# Substitutions in a minibinder against a STAS/SEC14 domain-containing protein

The target is a STAS/SEC14 domain-containing protein from Pontibacter.

Target sequence: MLLHKDGLIELNYDVKWDVLSVRWPDLNGITISELEFSFAKLIDTLRHYDIKNMLIDTTASKVSEITQEQHLSLLIRFVKLVMTTRLQKLARIETADAGRENVVDIAAEEAINRLGIQFDFRNFSDEVSALEWLKQA

Starting binder sequence: GDDAAEAAIARFRNFLENYEYDELPDLIPHFVRKLAGRDRTEAIAFLERAKEELLRKVEEQAGSGRYPELSAVKDEFLRVVDIHKAKLEAQ

The two are predicted to dock like this:
């Protein structure tokens, strides 16, 4: 079920499994205001529908025009927003870009050790494995 | 029973009477969690009743200066209600 679509994100909800699938935005050429609007819609969706499981789809997302510091800062900002929701599990589809994956690993480590997130986060090589994990009780 | 669902509806109606329309989608998960923790049937009854109250308010406010504010949240509110009801019925 499509809950929201803008120029940056698309939100599809599986009511049966309580999974929100998020098409992650292309980060090249966006403004902070555009990103903040899309993130606010995502967080409102998690709250309004009391969603417990999220899948991040990185297929359409590019990061080649931002620095690793900018990317890390954006990820930490996103984590802080998700911490205000009742989300329990966050699955992400990993990319073939080792530098990008390293930034994600740093963000995850900071989220766990410094921010004290209460949701479980995991990377997966494919959507099938990610969905299997999200559907577990 | 009826008392818990009626109390939730009374609070919901108070938001409508005070024109606090942008708060309405946020209220649904709060009331559903509270009611469903006791009785899933009470949560469903609340959802059906809240939908009726909103639609009555929409009809009442038609043509008024405050209708655009209510109309702006109507579709999201109805979708939130329908999805919560579907989630409860799938349990």

All structures and binding outcomes described here are computed predictions, not measurements.

## 1. A90L

Relative to the starting design, A90L makes the minibinder a far better predicted binder. A90, in helix 4 near the binder's C-terminus, has no consistent contact with the target, whereas leucine reaches V15 in a target loop. The gain probably comes from burying these two nonpolar side chains against each other. This variant becomes the current lead.

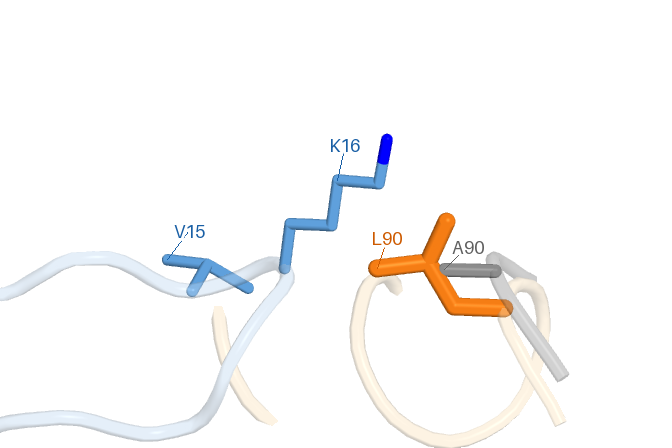
A90L beside target V15 and K16, with the old side chain in gray, the new one in orange and target residues in blue. Throughout, dashed lines are the polar contacts of just the one model drawn; the text goes by what most predictions agree on, which may be fewer bonds.

## 2. V80A

The V80A variant's predicted binding underperforms the current lead. V80, in binder helix 4, rests against H48 and Y49 of a target helix. Alanine keeps the Y49 contact but no longer reaches H48, which suggests that the smaller side chain leaves these rings less well covered. The lead keeps V80.

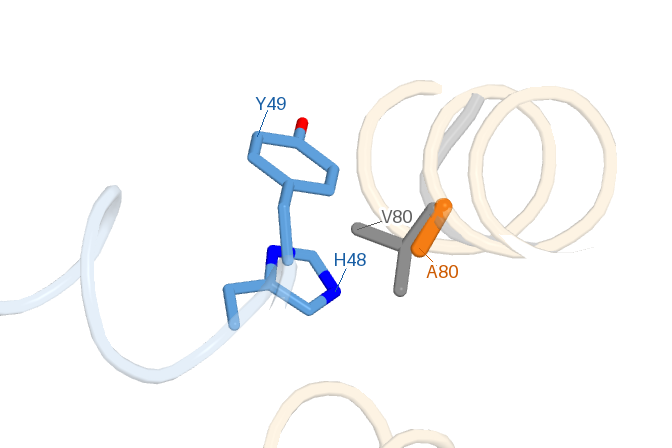
V80A with target H48 and Y49.

## 3. R33K

What R33K does to modelled binding, relative to the current lead, is reduce it. R33, in binder helix 2, forms a salt bridge with target D50 while lying against the positively charged target R86. Lysine stays beside R86 but loses the bridge, so it likely bears the repulsion without the compensating attraction. R33 is retained.

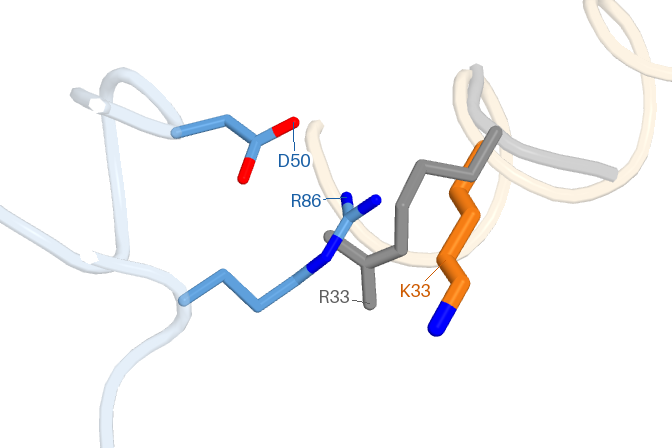
R33K with target D50 and R86.

## 4. K87Q

For K87Q, the computed verdict is a severely impaired binder compared with the current lead. K87, in binder helix 4, forms a salt bridge with target D18 and hydrogen bonds to target Y13 and the backbone of target Y49 and D50. Glutamine can donate hydrogen bonds, but it is shorter and uncharged, and probably cannot sustain this network. The variant cannot be placed reliably on the target, so its contacts are unknown. K87 stays.

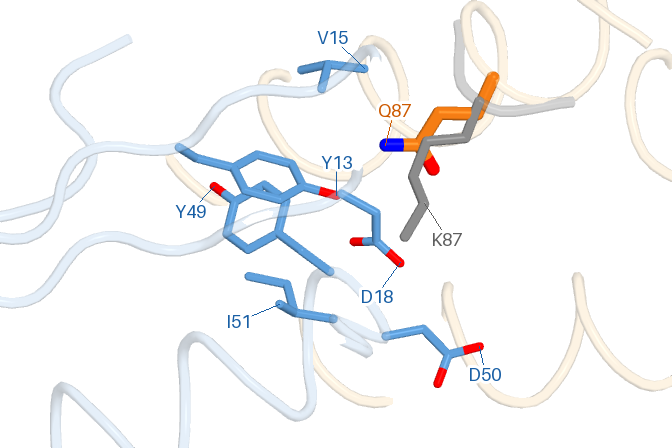
K87Q laid onto the earlier design's pose, with target Y13, V15, D18, Y49, D50 and I51.

## 5. K87G

One would expect the K87G variant to bind the target far more weakly than the current lead. Glycine has no side chain to replace lysine's bonds to target Y13, D18, Y49 and D50, and its flexibility may also loosen binder helix 4. Both explanations are inferences, since the modelled complex is too uncertain to interpret. The substitution is dropped.

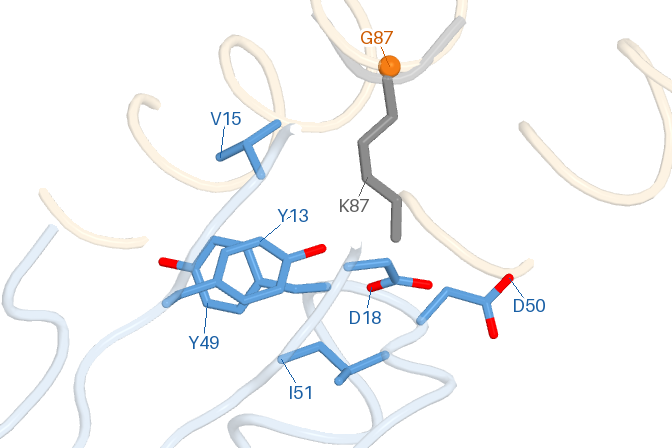
K87G superimposed on the earlier design's pose, near target Y13, D18, Y49 and D50.

## 6. D26F

Relative to the current lead, D26F yields a roughly equivalent predicted binder. D26, in binder helix 2, hydrogen bonds to target H48. Phenylalanine gives up that bond and lies against target R47 and H48 instead. The added surface contact may just offset the lost polar interaction. The lead keeps D26.

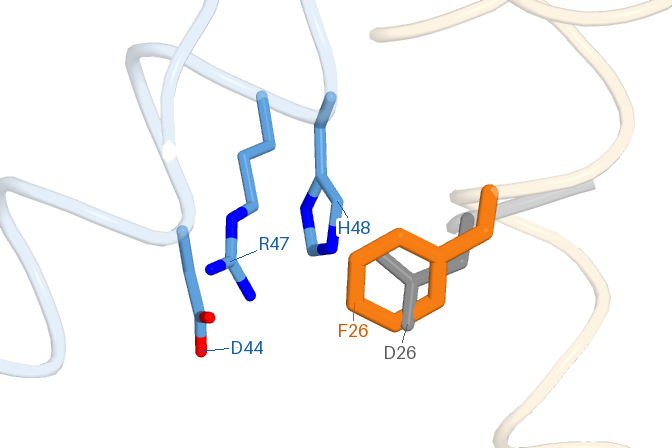
D26F with target D44, R47 and H48.

## 7. K87F

The K87F variant's computed binding falls far short of the current lead's. Phenylalanine can neither pair with the charge of target D18 nor donate the hydrogen bonds that lysine makes to target Y13 and the nearby backbone. No dependable binding arrangement emerges, but the result suggests that hydrophobic bulk is no substitute for polar bonding at this site. K87 is retained.

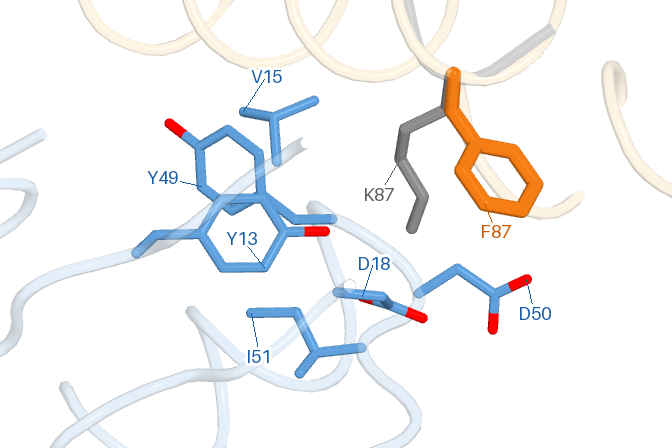
K87F overlaid on the earlier design's pose, near target Y13, D18, Y49 and D50.

## 8. P29V

P29V does essentially nothing to predicted binding relative to the current lead. At this position in binder helix 2, proline and valine both touch target H48. Elsewhere, binder D26 gains a salt bridge with target R47, while target H48 loses its hydrogen bond with binder E76 and its contact with binder V80. These shifts plausibly cancel, and P29 stays.

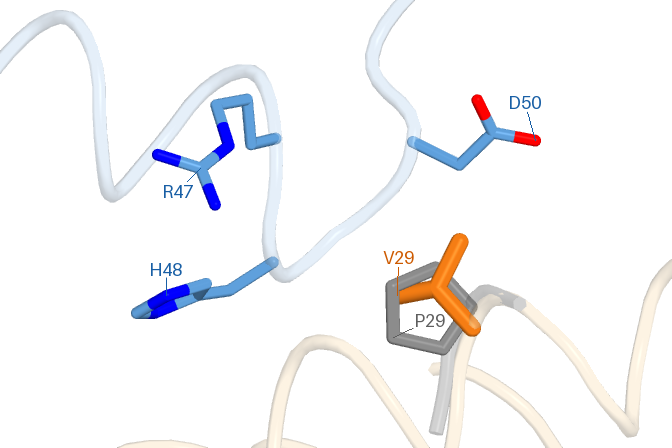
P29V with target R47, H48 and D50.

## 9. K87R

The predicted verdict on K87R is an impaired binder relative to the current lead. Arginine preserves the salt bridge with target D18 and the hydrogen bonds to target Y13 and the Y49 backbone. It also presses against D18, but the bond to the backbone of target D50 is gone.

The penalty is smaller than with glutamine, glycine or phenylalanine. This suggests that positive charge matters most here, and that lysine's compact ammonium group fits the surrounding acceptors better than a broad, flat guanidinium group. The lead keeps K87.

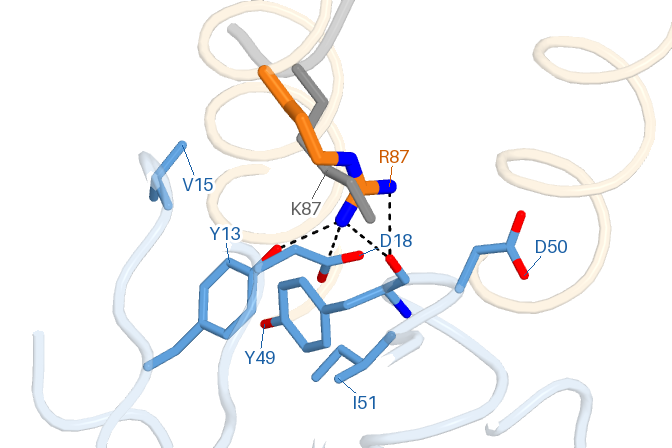
K87R with target Y13, V15, D18, Y49, D50 and I51.

## 10. P29L

Compared with the current lead, the P29L variant is expected to bind more weakly. Leucine contacts target D50 rather than proline's partner, target H48. Binder R33 loses its salt bridge with D50, and binder D26 and E76 lose their hydrogen bonds to H48, although D26 gains a salt bridge with target R47. Because valine is tolerated, the likely problem is that the longer leucine disturbs neighboring polar contacts. The substitution is not carried forward.

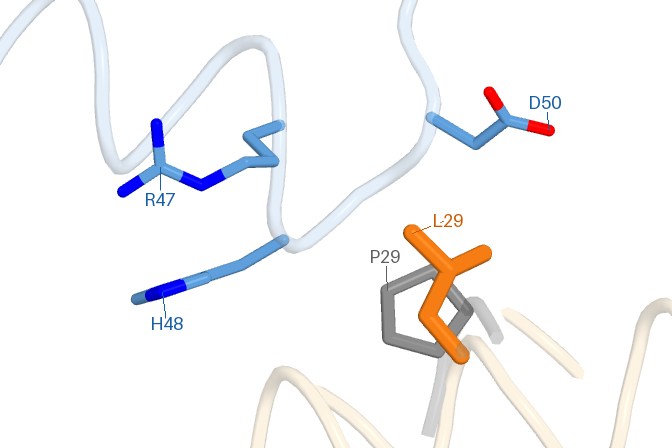
P29L with target R47, H48 and D50.

## 11. D26M

Relative to the current lead, D26M makes the design a better predicted binder. Methionine trades aspartate's hydrogen bond to target H48 for close contact with both R47 and H48 on the target helix. Phenylalanine reaches the same residues without a gain, so the contacts alone do not explain the difference. A flexible, unbranched chain may follow this surface more closely than a rigid ring. The current lead now carries A90L and D26M.

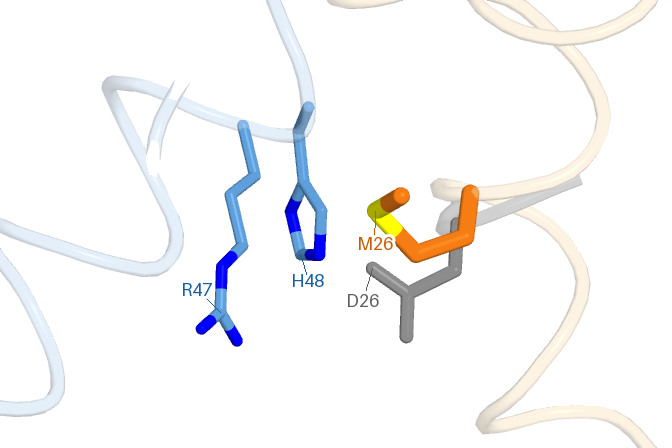
D26M with target R47 and H48.

## 12. E76A

The E76A variant's modelled binding parallels that of the current lead. E76, in binder helix 4, hydrogen bonds to target H48, whereas alanine only grazes target Y49. Binder I83 also loses a contact with target V15. The hydrogen bond appears to add little, perhaps because water can satisfy both partners about as well. The lead retains E76.

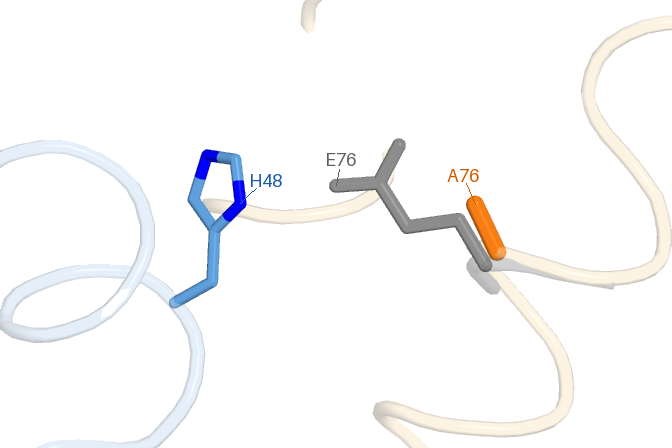
E76A with target H48.

## 13. R33K

The predicted effect of R33K, now made in the lead that carries M26, is to reduce binding. As before, lysine loses arginine's salt bridge with target D50 and remains against the like-charged target R86. The same result in both backgrounds suggests that positive charge alone is insufficient, and that arginine's reach and shape are needed to engage D50. R33 stays.

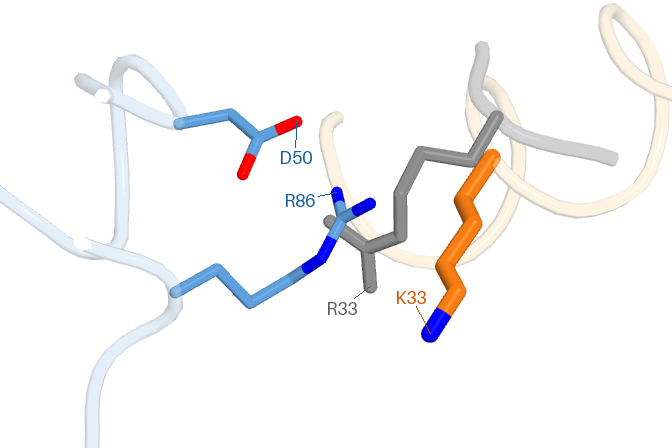
R33K beside target D50 and R86.

## 14. I83V

For I83V, the computed verdict is a binder about equivalent to the current lead. I83, in binder helix 4, sits among target M1, Y13, V15 and Y49. Valine, one carbon smaller, keeps all of these but V15. A branched nonpolar side chain covering the rest of the patch seems to be enough. I83 is kept.

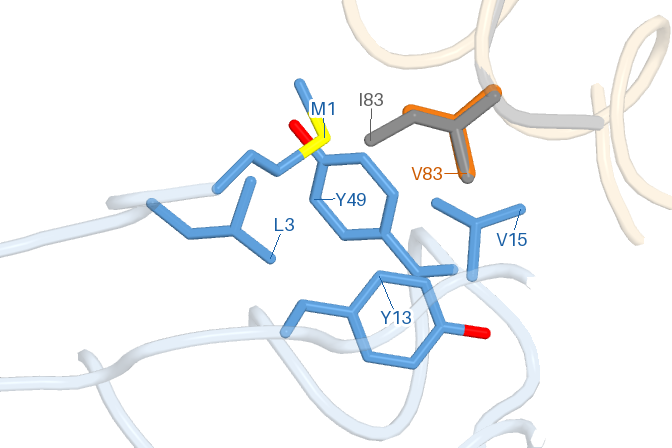
I83V with target M1, L3, Y13, V15 and Y49.

## 15. E42Q

One would expect the E42Q variant to bind about as tightly as the current lead. Position 42 lies in binder helix 3, where neither glutamate nor glutamine makes a lasting contact with the target. The charge removed is presumably too distant to matter. The lead is unchanged.

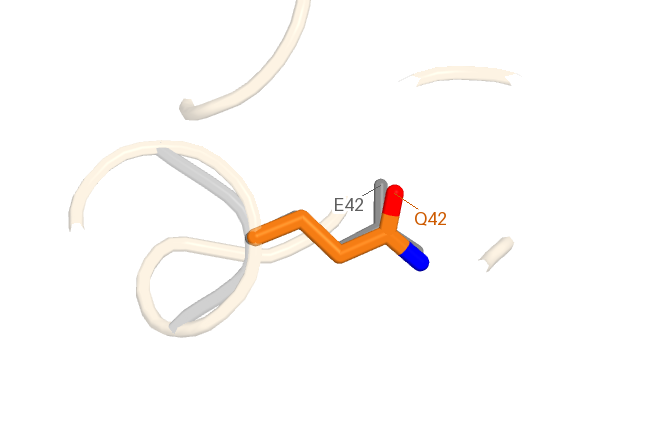
E42Q, with no target residue close enough to be drawn.

## 16. V80I

Relative to the current lead, V80I produces a better predicted binder. Isoleucine lies against target H48 and Y49, as valine does, so the gain involves no new partner. Its extra carbon may fill the space beside the rings more completely, an inference that also fits the poorer result with alanine. Binder E76 loses its hydrogen bond to target H48, which the E76A variant suggests is dispensable. V80I is carried forward.

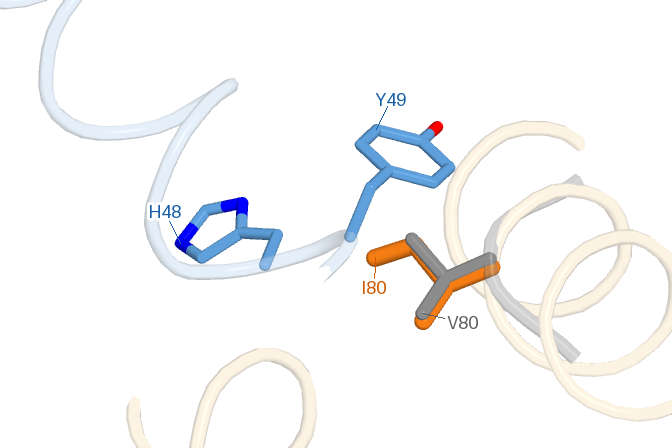
V80I with target H48 and Y49.

## Final design

The best design overall combines A90L, D26M and V80I. It is predicted to bind far better than the starting design, and its interface is modelled with confidence.

Final binder sequence: GDDAAEAAIARFRNFLENYEYDELPMLIPHFVRKLAGRDRTEAIAFLERAKEELLRKVEEQAGSGRYPELSAVKDEFLRIVDIHKAKLELQ

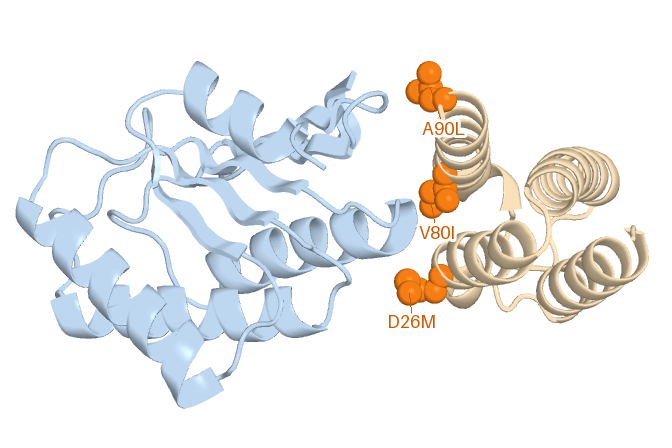
The whole final complex, with the target in pale blue, the binder in pale orange and the side chains changed by D26M, V80I and A90L as orange spheres.

## What the target wants from a binder

The predictions favor a binder whose helices 2 and 4 gather around target H48 and Y49. In the final model, binder P25, M26, P29 and I80 touch H48, and binder H84 hydrogen bonds to its backbone. Binder R79, I80, I83 and H84 contact Y49, with R79 also bonding to the backbone of target L3. P25, R79 and H84 are never varied, so their preferences are unknown.

Two charged binder positions appear to need specific side chains. Lysine is favored at 87, where it links target Y13, D18 and the backbone of Y49 and D50. Arginine is favored at 33, where it reaches target D50. The predicted gains all come from well-sized nonpolar side chains: leucine at 90 against target V15 and, in the final model, K16; methionine at 26 along target R47 and H48; and isoleucine at 80 against target H48 and Y49. Valine at binder position 29 or 83 and alanine at 76 are tolerated without benefit.

The predictions argue most strongly against uncharged replacements for binder K87. They also disfavor exchanging lysine and arginine at binder position 33 or 87, shrinking position 80 to alanine, and placing leucine at 29.